The target is an N-acetyltransferase from Paenibacillus.

Target sequence, which may cover only one domain of the protein: MNLNHIEEMPQLIRQATADEIATIVELKLRMFEEAGIKHYLKAEASAEIHATYAEMYRNLLAIHFVLEEEGSIVACAGAFLKSDIPYCFYETDCYGFIGDVYVMPEYRNRGYARRLTEEAISWLQAGGVKTIRLLASPAGRHLYETMGFKPTHEMELKL

Starting minibinder, 64 residues: VKLTRKRARGFARWILEWLRRFGARVARSARAYINRLRASGLLTEEELRRLRRAVERAEREARR

Modelled complex:
């Protein structure tokens, strides 16, 4: 019996292509559903998100990384270049933002979010940012802290 | 935020390193990214030739 010759298909991390934006939007909607906030999205939100990401990809202002396992995308992370009012603490015209970090439930606890986030950071560094921000879920906070992210003093007032 | 020449060059270095790390497995997605860099008009012909040669090398390795 040659069970030692059964090979598992290796994972592949790569950039998403423009043809895959629909898949990214679907993963984003799954993330919202799991957070219990999908009902905040208007019916046309998927098309608006898709158009926004397509424009950002075209201008090289955003990228998503995807993880394939056995030919299927099971996780992603997005990286975005954003502008703000210039501060004395910023050395560039923009900062990096990481979002859309999602791993399908059955693929969690395998280091996929960390690996995808590392690639997002690498892309943002190549884009010349000196600061990267994200919004950490409670479940993701420890991971981001081990990667060197620190909380800030930002506060929110919902009206 | 705008794609500047400096930023485009940073992304060119990034995709070259991406190809070095992952080789043939990422050749198709790297070519797609390089086409967007070319469409930006911010890279020189020499820079674009370097990117093309790197992705072509990865594509040849994929066929072996």
């Amino acid at each position: 019996m040659n069970l030692n010759h059964i090979e598992e298909m290796p994972q592949l991390i790569r950039q998403a292509t423009a043809d895959e934006i629909a898949t990214i939007v679907e993963l984003k909607l799954r993330m919202f559903e799991e957070a219990g906030i999908k009902h905040y999205l208007k019916a046309e939100a998927s098309a608006e998100i898709h158009a926004t990401y397509a424009e950002m990809y075209r201008n090289l202002l955003a990228i998503h990384f995807v993880l394939e396992e056995e030919g299927s995308i099971v996780a992603c992370a997005g990286a975005f270049l954003k502008s703000d009012i210039p501060y004395c603490f910023y050395e560039t015209d923009c900062y990096g933002f990481i979002g859309d970090v999602y791993v399908m439930p059955e693929y969690r606890n395998r280091g996929y979010a960390r690996r995808l986030t590392e690639e997002a950071i690498s892309w943002l560094q190549a884009g010349g940012v000196k600061t990267i921000r994200l919004l950490a879920s409670p479940a993701g906070r420890h991971l981001y802290e081990t990667m060197g992210f620190k909380p800030t003093h930002e506060m929110e007032l919902k009206l | 935020v705008k794609l500047t020449r400096k930023r485009a060059r940073g992304f060119a270095r990034w995709i070259l390193e991406w190809l070095r790390r992952f080789g043939a497995r990422v050749a198709r997605s790297a070519r797609a990214y390089i086409n967007r860099l070319r469409a930006s008009g911010l890279l020189t012909e020499e820079e674009l030739r370097r990117l093309r040669r790197a992705v072509e090398r990865a594509e040849r390795e994929a066929r072996r």

All structures and all effects on binding described here come from computational prediction, not from measurement.

Round 1 introduces Arg7His into the binder's first helix, and the mutation is predicted to be neutral. Arg7 forms a salt bridge with target Asp93 and lies against target Gly127, hydrogen-bonding to its backbone. The shorter histidine gives up these interactions and only grazes target Ala126 and Gly127. Elsewhere, binder Val1 and Phe11 lose contact with target Leu81 and Leu60, respectively, while binder Ser29 reaches target Arg14 and binder Arg36 bonds to the backbone of target Ala62. Either these gains offset the losses or the salt bridge contributes little. The starting design remains the current lead.

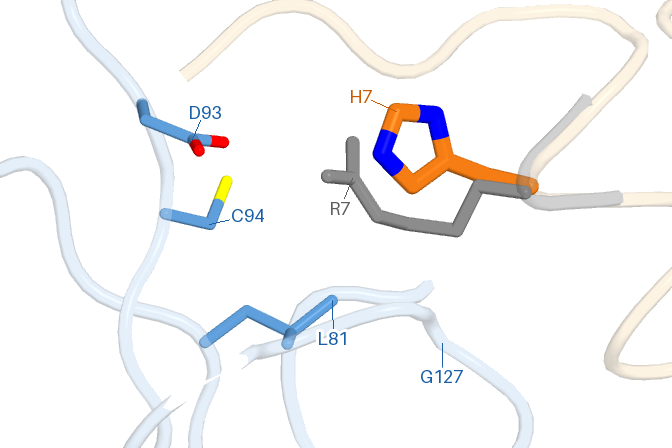
Binder mutation Arg7His, with the old side chain in gray, the new one in orange, and target Leu81, Asp93, Cys94 and Gly127 in blue. The close-ups each come from a single predicted structure, whose polar contacts are dashed; a bond that most other predictions lack is treated as absent in the text.

In round 2, Ser29Pro is made in the second helix, and the modelled interface improves. Ser29 rests against target Gln15 and forms a backbone hydrogen bond with it, whereas proline keeps only the packing. The contacts therefore do not explain the gain. Proline restricts the backbone and is often well accommodated near the start of a helix, so it may hold this segment in a suitable shape. The variant becomes the current lead.

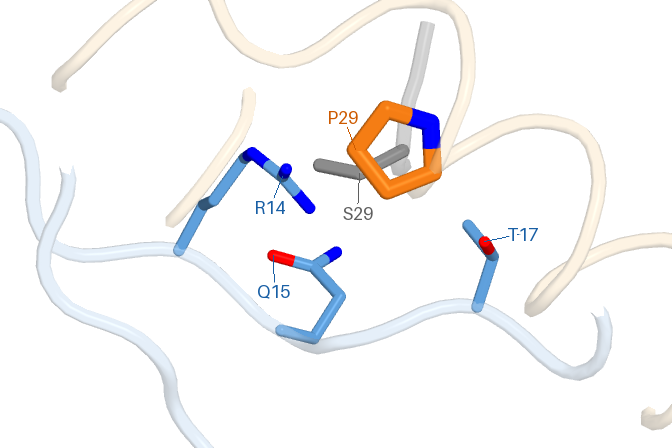
Binder mutation Ser29Pro beside target Arg14, Gln15 and Thr17.

Round 3 combines Gly10Ala with Phe11Trp, and predicted affinity is much lower. Position 10 stays at the fringe of target Ala126 with either residue. Phe11 sits on a largely nonpolar patch formed by target Leu60, Trp123, Ala126 and Gly127. Tryptophan trades Leu60 for target Leu81 and adds a hydrogen bond to the backbone of Trp123. The larger ring may fit this patch poorly, although the two mutations cannot be separated. Neither is kept.

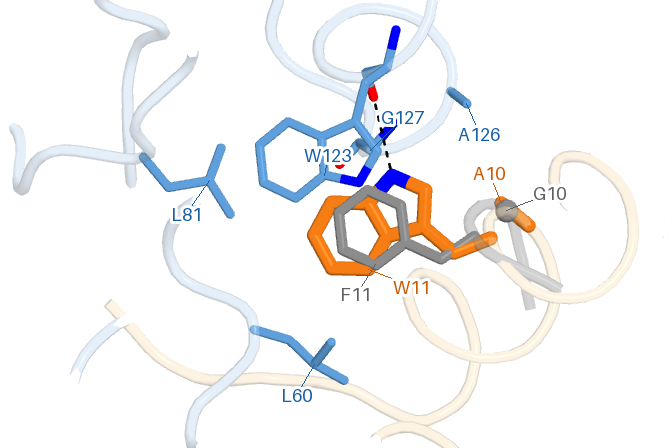
Binder mutations Phe11Trp and Gly10Ala with target Leu60, Leu81, Trp123, Ala126 and Gly127.

Trp14Leu, tested alone in round 4, is predicted to be strongly deleterious. From the first helix, Trp14 spans target Gln15, Ile63 and Phe65 on the strands and Trp123 and Ala126 on the adjoining helix. Leucine reaches only the helix, at target Ser122, Trp123 and Ala126, and binder Phe11 also loses contact with target Leu60. Hydrophobicity alone appears insufficient here, probably because it takes a broad ring to cover both sides of the site. Trp14 is retained.

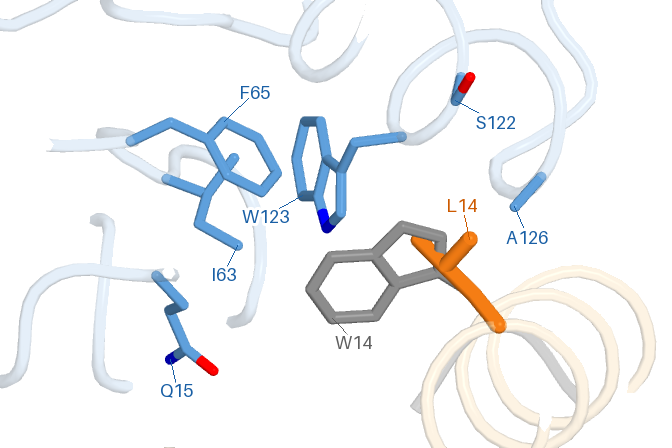
Binder mutation Trp14Leu among target Gln15, Ile63, Phe65, Ser122, Trp123 and Ala126.

Round 5 pairs Lys2Tyr with the reversion Pro29Ser, a combination that is expected to hurt. In the binder's N-terminal loop, Lys2 makes glancing contact with target Leu61 and Asp93, and tyrosine stays near Leu61 only. Ser29 packs against target Gln15 and regains a hydrogen bond to it. The result agrees with round 2 in suggesting that proline is worth more than this bond, though Tyr2 may share the cost. The current lead is unchanged.

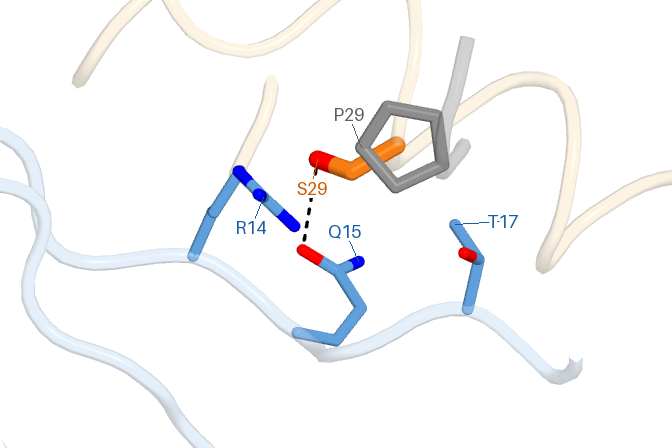
Binder mutation Pro29Ser near target Arg14, Gln15 and Thr17.

With Gly10Met, Trp18Asp and Arg25Phe in round 6, the modelled interface deteriorates sharply. The variant cannot be placed reliably on the target, so its contacts are unknown. In the current lead, Gly10 is peripheral, Arg25 leans on target Leu12, and Trp18 covers target Ile13, Arg14, Phe65 and Glu119. Replacing that large ring with a small acid near Glu119 is a plausible cause, since it would remove packing and bring like charges together, but no mutation is isolated. All three are discarded.

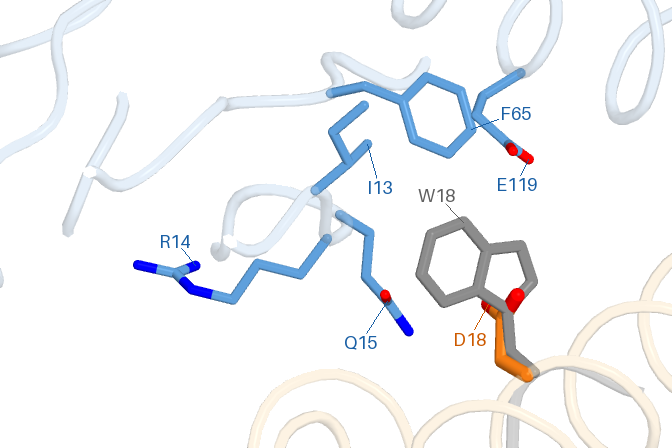
Binder mutation Trp18Asp, with the variant overlaid on the earlier design's pose, beside target Ile13, Arg14, Gln15, Phe65 and Glu119.

Round 7 tests Arg36Ile in the second helix, and predicted affinity falls. Arg36 lies along target Tyr57 and Leu60. Isoleucine keeps Leu60 but exchanges Tyr57 for target Arg58. This site lies at the end of a target helix, where exposed backbone carbonyls may suit a polar side chain better than a branched, purely nonpolar one. The mutation is not carried forward.

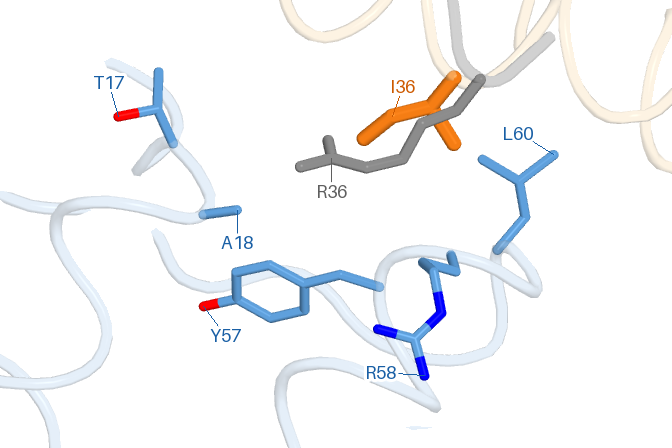
Binder mutation Arg36Ile with target Thr17, Ala18, Tyr57, Arg58 and Leu60.

Arg28Asp, in round 8, is also predicted to be deleterious. Although Arg28 in the second helix sits close to the like charge of target Arg14, it forms salt bridges with target Asp19 and Glu20. Aspartate makes no persistent contact with the target. Binder Pro29 gains packing against target Arg14 and a backbone hydrogen bond with target Gln15, evidently too little to compensate. The acidic pair seems to favor a positive partner, and Arg28 stays.

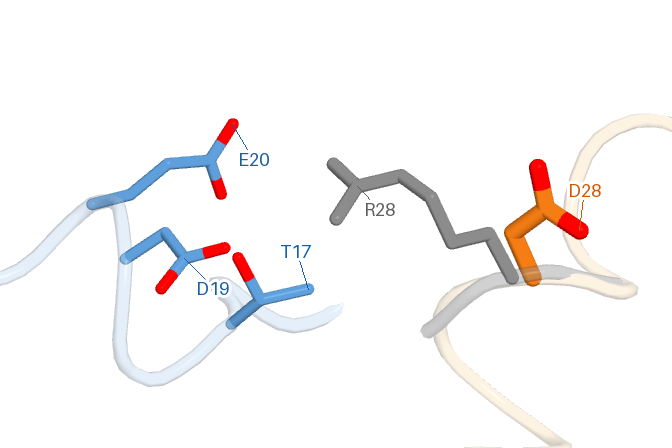
Binder mutation Arg28Asp opposite target Thr17, Asp19 and Glu20.

Round 9 applies Arg7Leu and Arg28Ser together, and predicted affinity drops steeply. Leu7 still touches target Gly127 but loses the hydrogen bond to its backbone and the salt bridge with target Asp93. Ser28 no longer engages target Asp19 or Glu20. Rounds 1 and 8 suggest that position 28 is the more sensitive, but the large decline may reflect losing charge pairing at two separate sites at once. The current lead keeps both arginines.

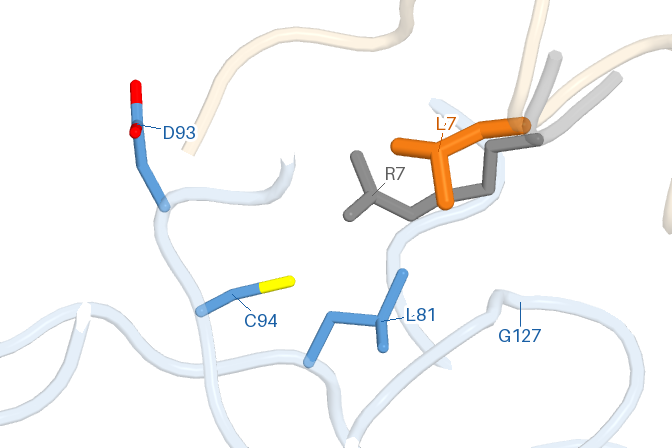
Binder mutation Arg7Leu near target Leu81, Asp93, Cys94 and Gly127.

The single mutation in round 10, Tyr33His, is expected to hurt considerably. Tyr33 projects from the second helix onto target Leu60 and Ile63 and hydrogen-bonds to target Trp123. Histidine retains only the contact with Leu60. Its smaller, more polar ring probably lacks both the surface to cover Ile63 and the reach to bond with Trp123. Tyr33 is retained.

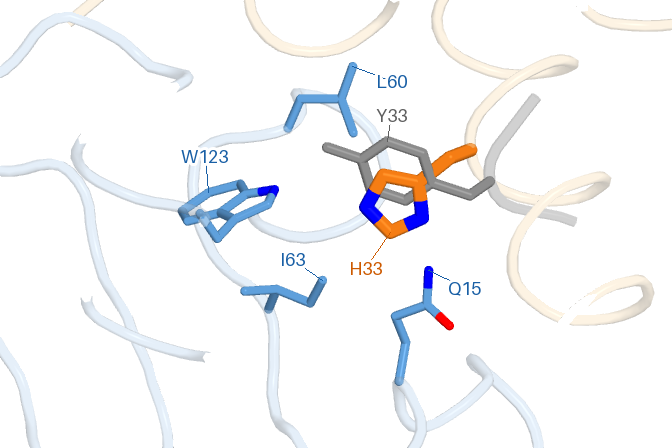
Binder mutation Tyr33His with target Gln15, Leu60, Ile63 and Trp123.

In round 11, Arg7Asn and Arg21Tyr are introduced, and the modelled interface becomes far poorer. No dependable binding arrangement emerges for this variant. In the current lead, Arg7 pairs with target Asp93 and Arg21 with target Glu119, and neither replacement can form a salt bridge. Because histidine is tolerated at position 7, the cause may be Tyr21 or the combined loss of positive charge. Both mutations are dropped.

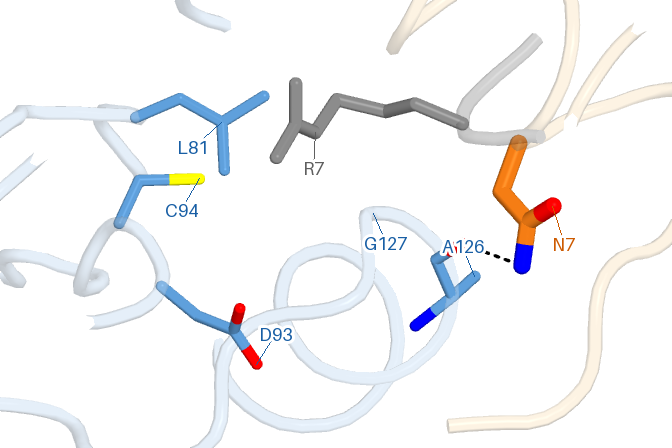
Binder mutation Arg7Asn beside target Leu81, Asp93, Cys94, Ala126 and Gly127.

Round 12 makes Leu3Phe and Phe11Asn, which together are predicted to be highly deleterious. Phe3, in the N-terminal loop, contacts target Leu60 just as leucine does. Asn11 loses Leu60 and merely brushes target Trp123, Ala126 and Gly127. Binder Leu37 also parts from target Leu60, and binder Arg28 loses its salt bridge with target Asp19. A small polar residue on the nonpolar patch is the likelier cause, although Phe3 is not tested alone. The current lead stands.

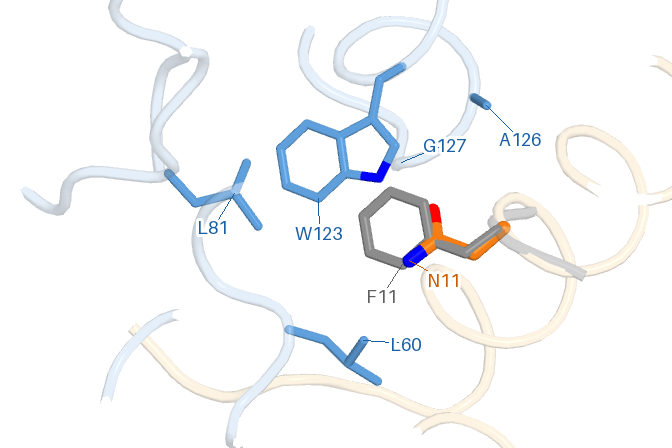
Binder mutation Phe11Asn over target Leu60, Leu81, Trp123, Ala126 and Gly127.

Trp18Phe, Phe22Trp and Ala30His make up round 13, and predicted affinity is far lower. Phe18 keeps target Arg14, Phe65 and Glu119 but no longer reaches target Ile13, which is now contacted by binder Trp22. Binder His30 packs against target Gln15, and binder Trp14 picks up target Ser122. Meanwhile, binder Phe11, Arg28 and Pro29 lose their respective contacts with target Leu60, Asp19 and Gln15. The redistributed bulk may unsettle the seating of both helices, with no single mutation identifiable as the cause. None is adopted.

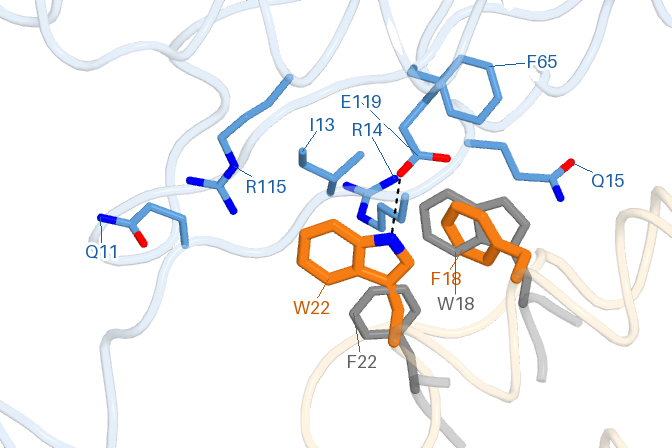
Binder mutations Trp18Phe and Phe22Trp near target Ile13, Arg14, Gln15, Phe65 and Glu119.

Round 14 combines Val1Met with Pro29Ala, and the modelled interface deteriorates. Met1 occupies the same site as valine, among target Leu61, Leu81, Lys82, Ser83 and Cys94. Ala29 keeps target Gln15 and adds target Arg14, but binder Arg28 loses its salt bridge with target Asp19. As in round 5, removing proline may loosen this segment, though a cost from methionine cannot be excluded. Val1 and Pro29 remain.

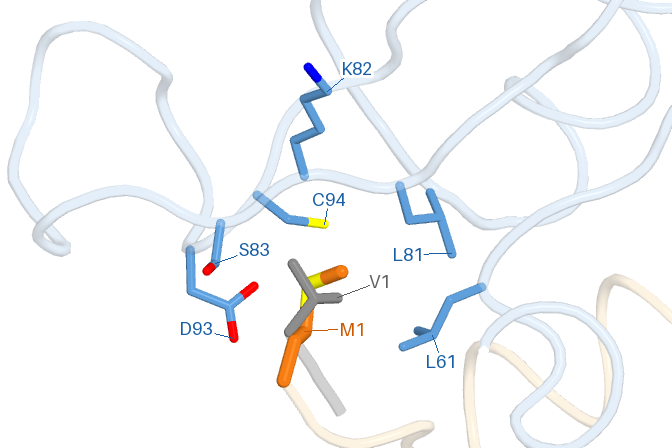
Binder mutation Val1Met among target Leu61, Leu81, Lys82, Ser83, Asp93 and Cys94.

In round 15, Val1Ser, Lys2Tyr and Gly10Phe are expected to hurt severely. The position of this variant on the target is too uncertain to assign contacts. Serine would strip nonpolar surface from the site that holds Val1, and phenylalanine might crowd target Ala126, which Gly10 only skims. Every variant that enlarges position 10 has fared much worse, but always with other mutations present, so these explanations are tentative. The set is rejected.

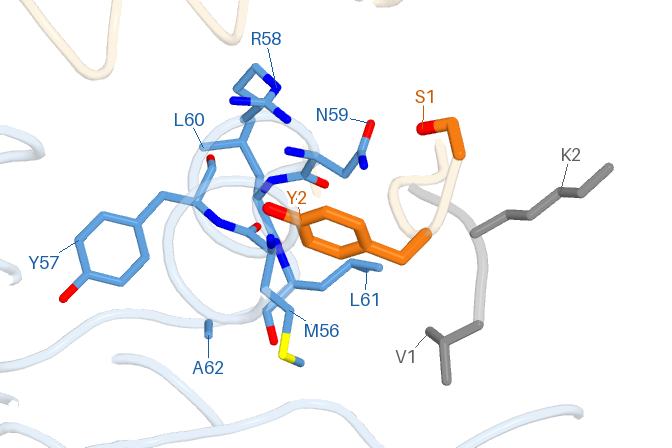
Binder mutations Val1Ser and Lys2Tyr, with the variant overlaid on the earlier design's pose, beside target residues Met56 through Ala62.

Round 16 introduces Leu3Gln, Arg25Asn and Ala30Ile, and predicted affinity is lower. Gln3 preserves the packing against target Leu60 and adds hydrogen bonds to the backbone of target Asn59 and Leu60. Asn25 still contacts target Leu12, Ile30 closes on target Gln15, and binder Val26 gains target Arg14. However, binder Phe11 loses target Leu60 and binder Arg28 loses target Asp19. The new contacts may be worth less than those they displace, and the current lead is unchanged.

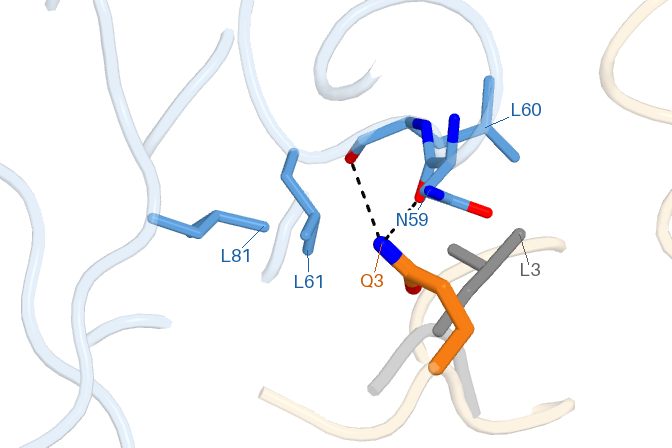
Binder mutation Leu3Gln with target Asn59, Leu60, Leu61 and Leu81.

Round 17 places Ala32Glu and Arg36Asn in the second helix, and the pair is predicted to be beneficial. Ala32 is only just within reach of target Thr17, whereas glutamate packs against target Thr17 and Ala18 and hydrogen-bonds to the Ala18 backbone. Such an acid can cap the free amide groups at the start of a helix. Asn36 contacts target Arg58 and Leu60, as Ile36 does in round 7, but also bonds to the backbone of target Tyr57. Both new side chains thus appear to suit exposed target backbone, although their contributions cannot be separated. This variant becomes the current lead.

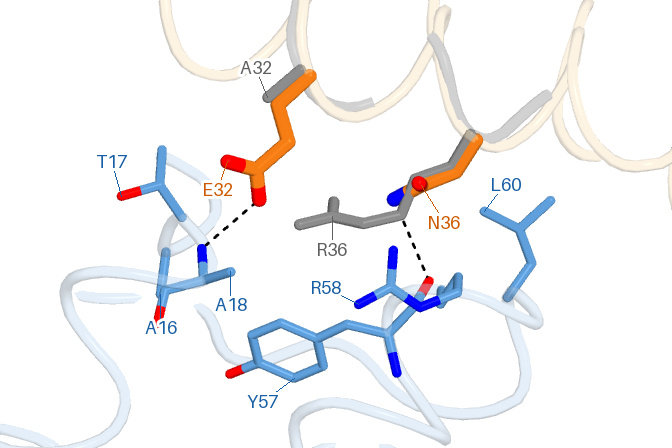
Binder mutations Arg36Asn and Ala32Glu with target Thr17, Ala18, Tyr57, Arg58 and Leu60.

With Phe22Gly, Val26Ile and Ala39Asp in round 18, predicted affinity is higher. Positions 22 and 39 have no lasting contact with the target before or after, and Ile26, like valine, only skirts target Arg14 and Gln15. Binder Trp14 gains packing against target Gln15, while binder Trp18 loses a hydrogen bond to the same residue. These small shifts do not explain the outcome. An indirect effect is possible, such as glycine easing the turn out of the first helix. All three mutations are carried forward.

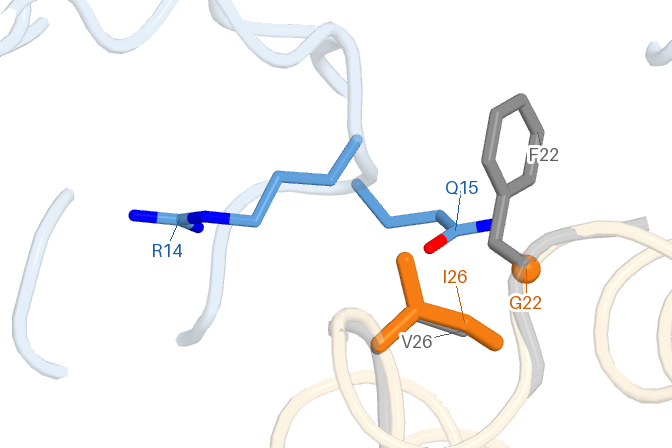
Binder mutations Val26Ile and Phe22Gly near target Arg14 and Gln15.

The round 18 variant is the best design overall, carrying Phe22Gly, Val26Ile, Ser29Pro, Ala32Glu, Arg36Asn and Ala39Asp. Its interface is modelled with confidence, and its predicted binding is far better than that of the starting design.

Final sequence: VKLTRKRARGFARWILEWLRRGGARIARPAREYINNLRDSGLLTEEELRRLRRAVERAEREARR

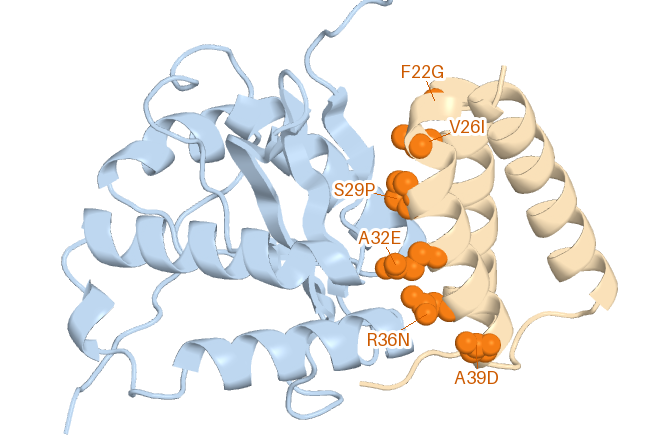
The whole final complex, with the target in pale blue, the binder in pale orange and side chains that differ from the start as orange spheres.

For this target, the predictions favor an aromatic core covering the surface around target Leu60, Ile63, Phe65 and Trp123. The clearest requirements are a broad tryptophan ring at binder position 14 and a tyrosine at position 33 that both packs and hydrogen-bonds. Binder Phe11 and Trp18 also appear important, though the evidence comes from combined mutations. Nonpolar binder residues Val1, Leu3 and Leu37 extend the interface around target Leu60 and Leu61.

Around this core, the predictions favor a positive side chain at binder position 28 facing target Asp19, proline at 29, and polar residues that bond to target backbone, namely Glu32 and Asn36 as a pair. Binder position 7 accepts arginine or histidine, and Gly22, Ile26 and Asp39 are favored as a group despite little direct contact. The changes to avoid are shrinking the core aromatics, placing an acid at 28 or isoleucine at 36, and, less certainly, enlarging positions 10 or 11 or removing several interface arginines at once.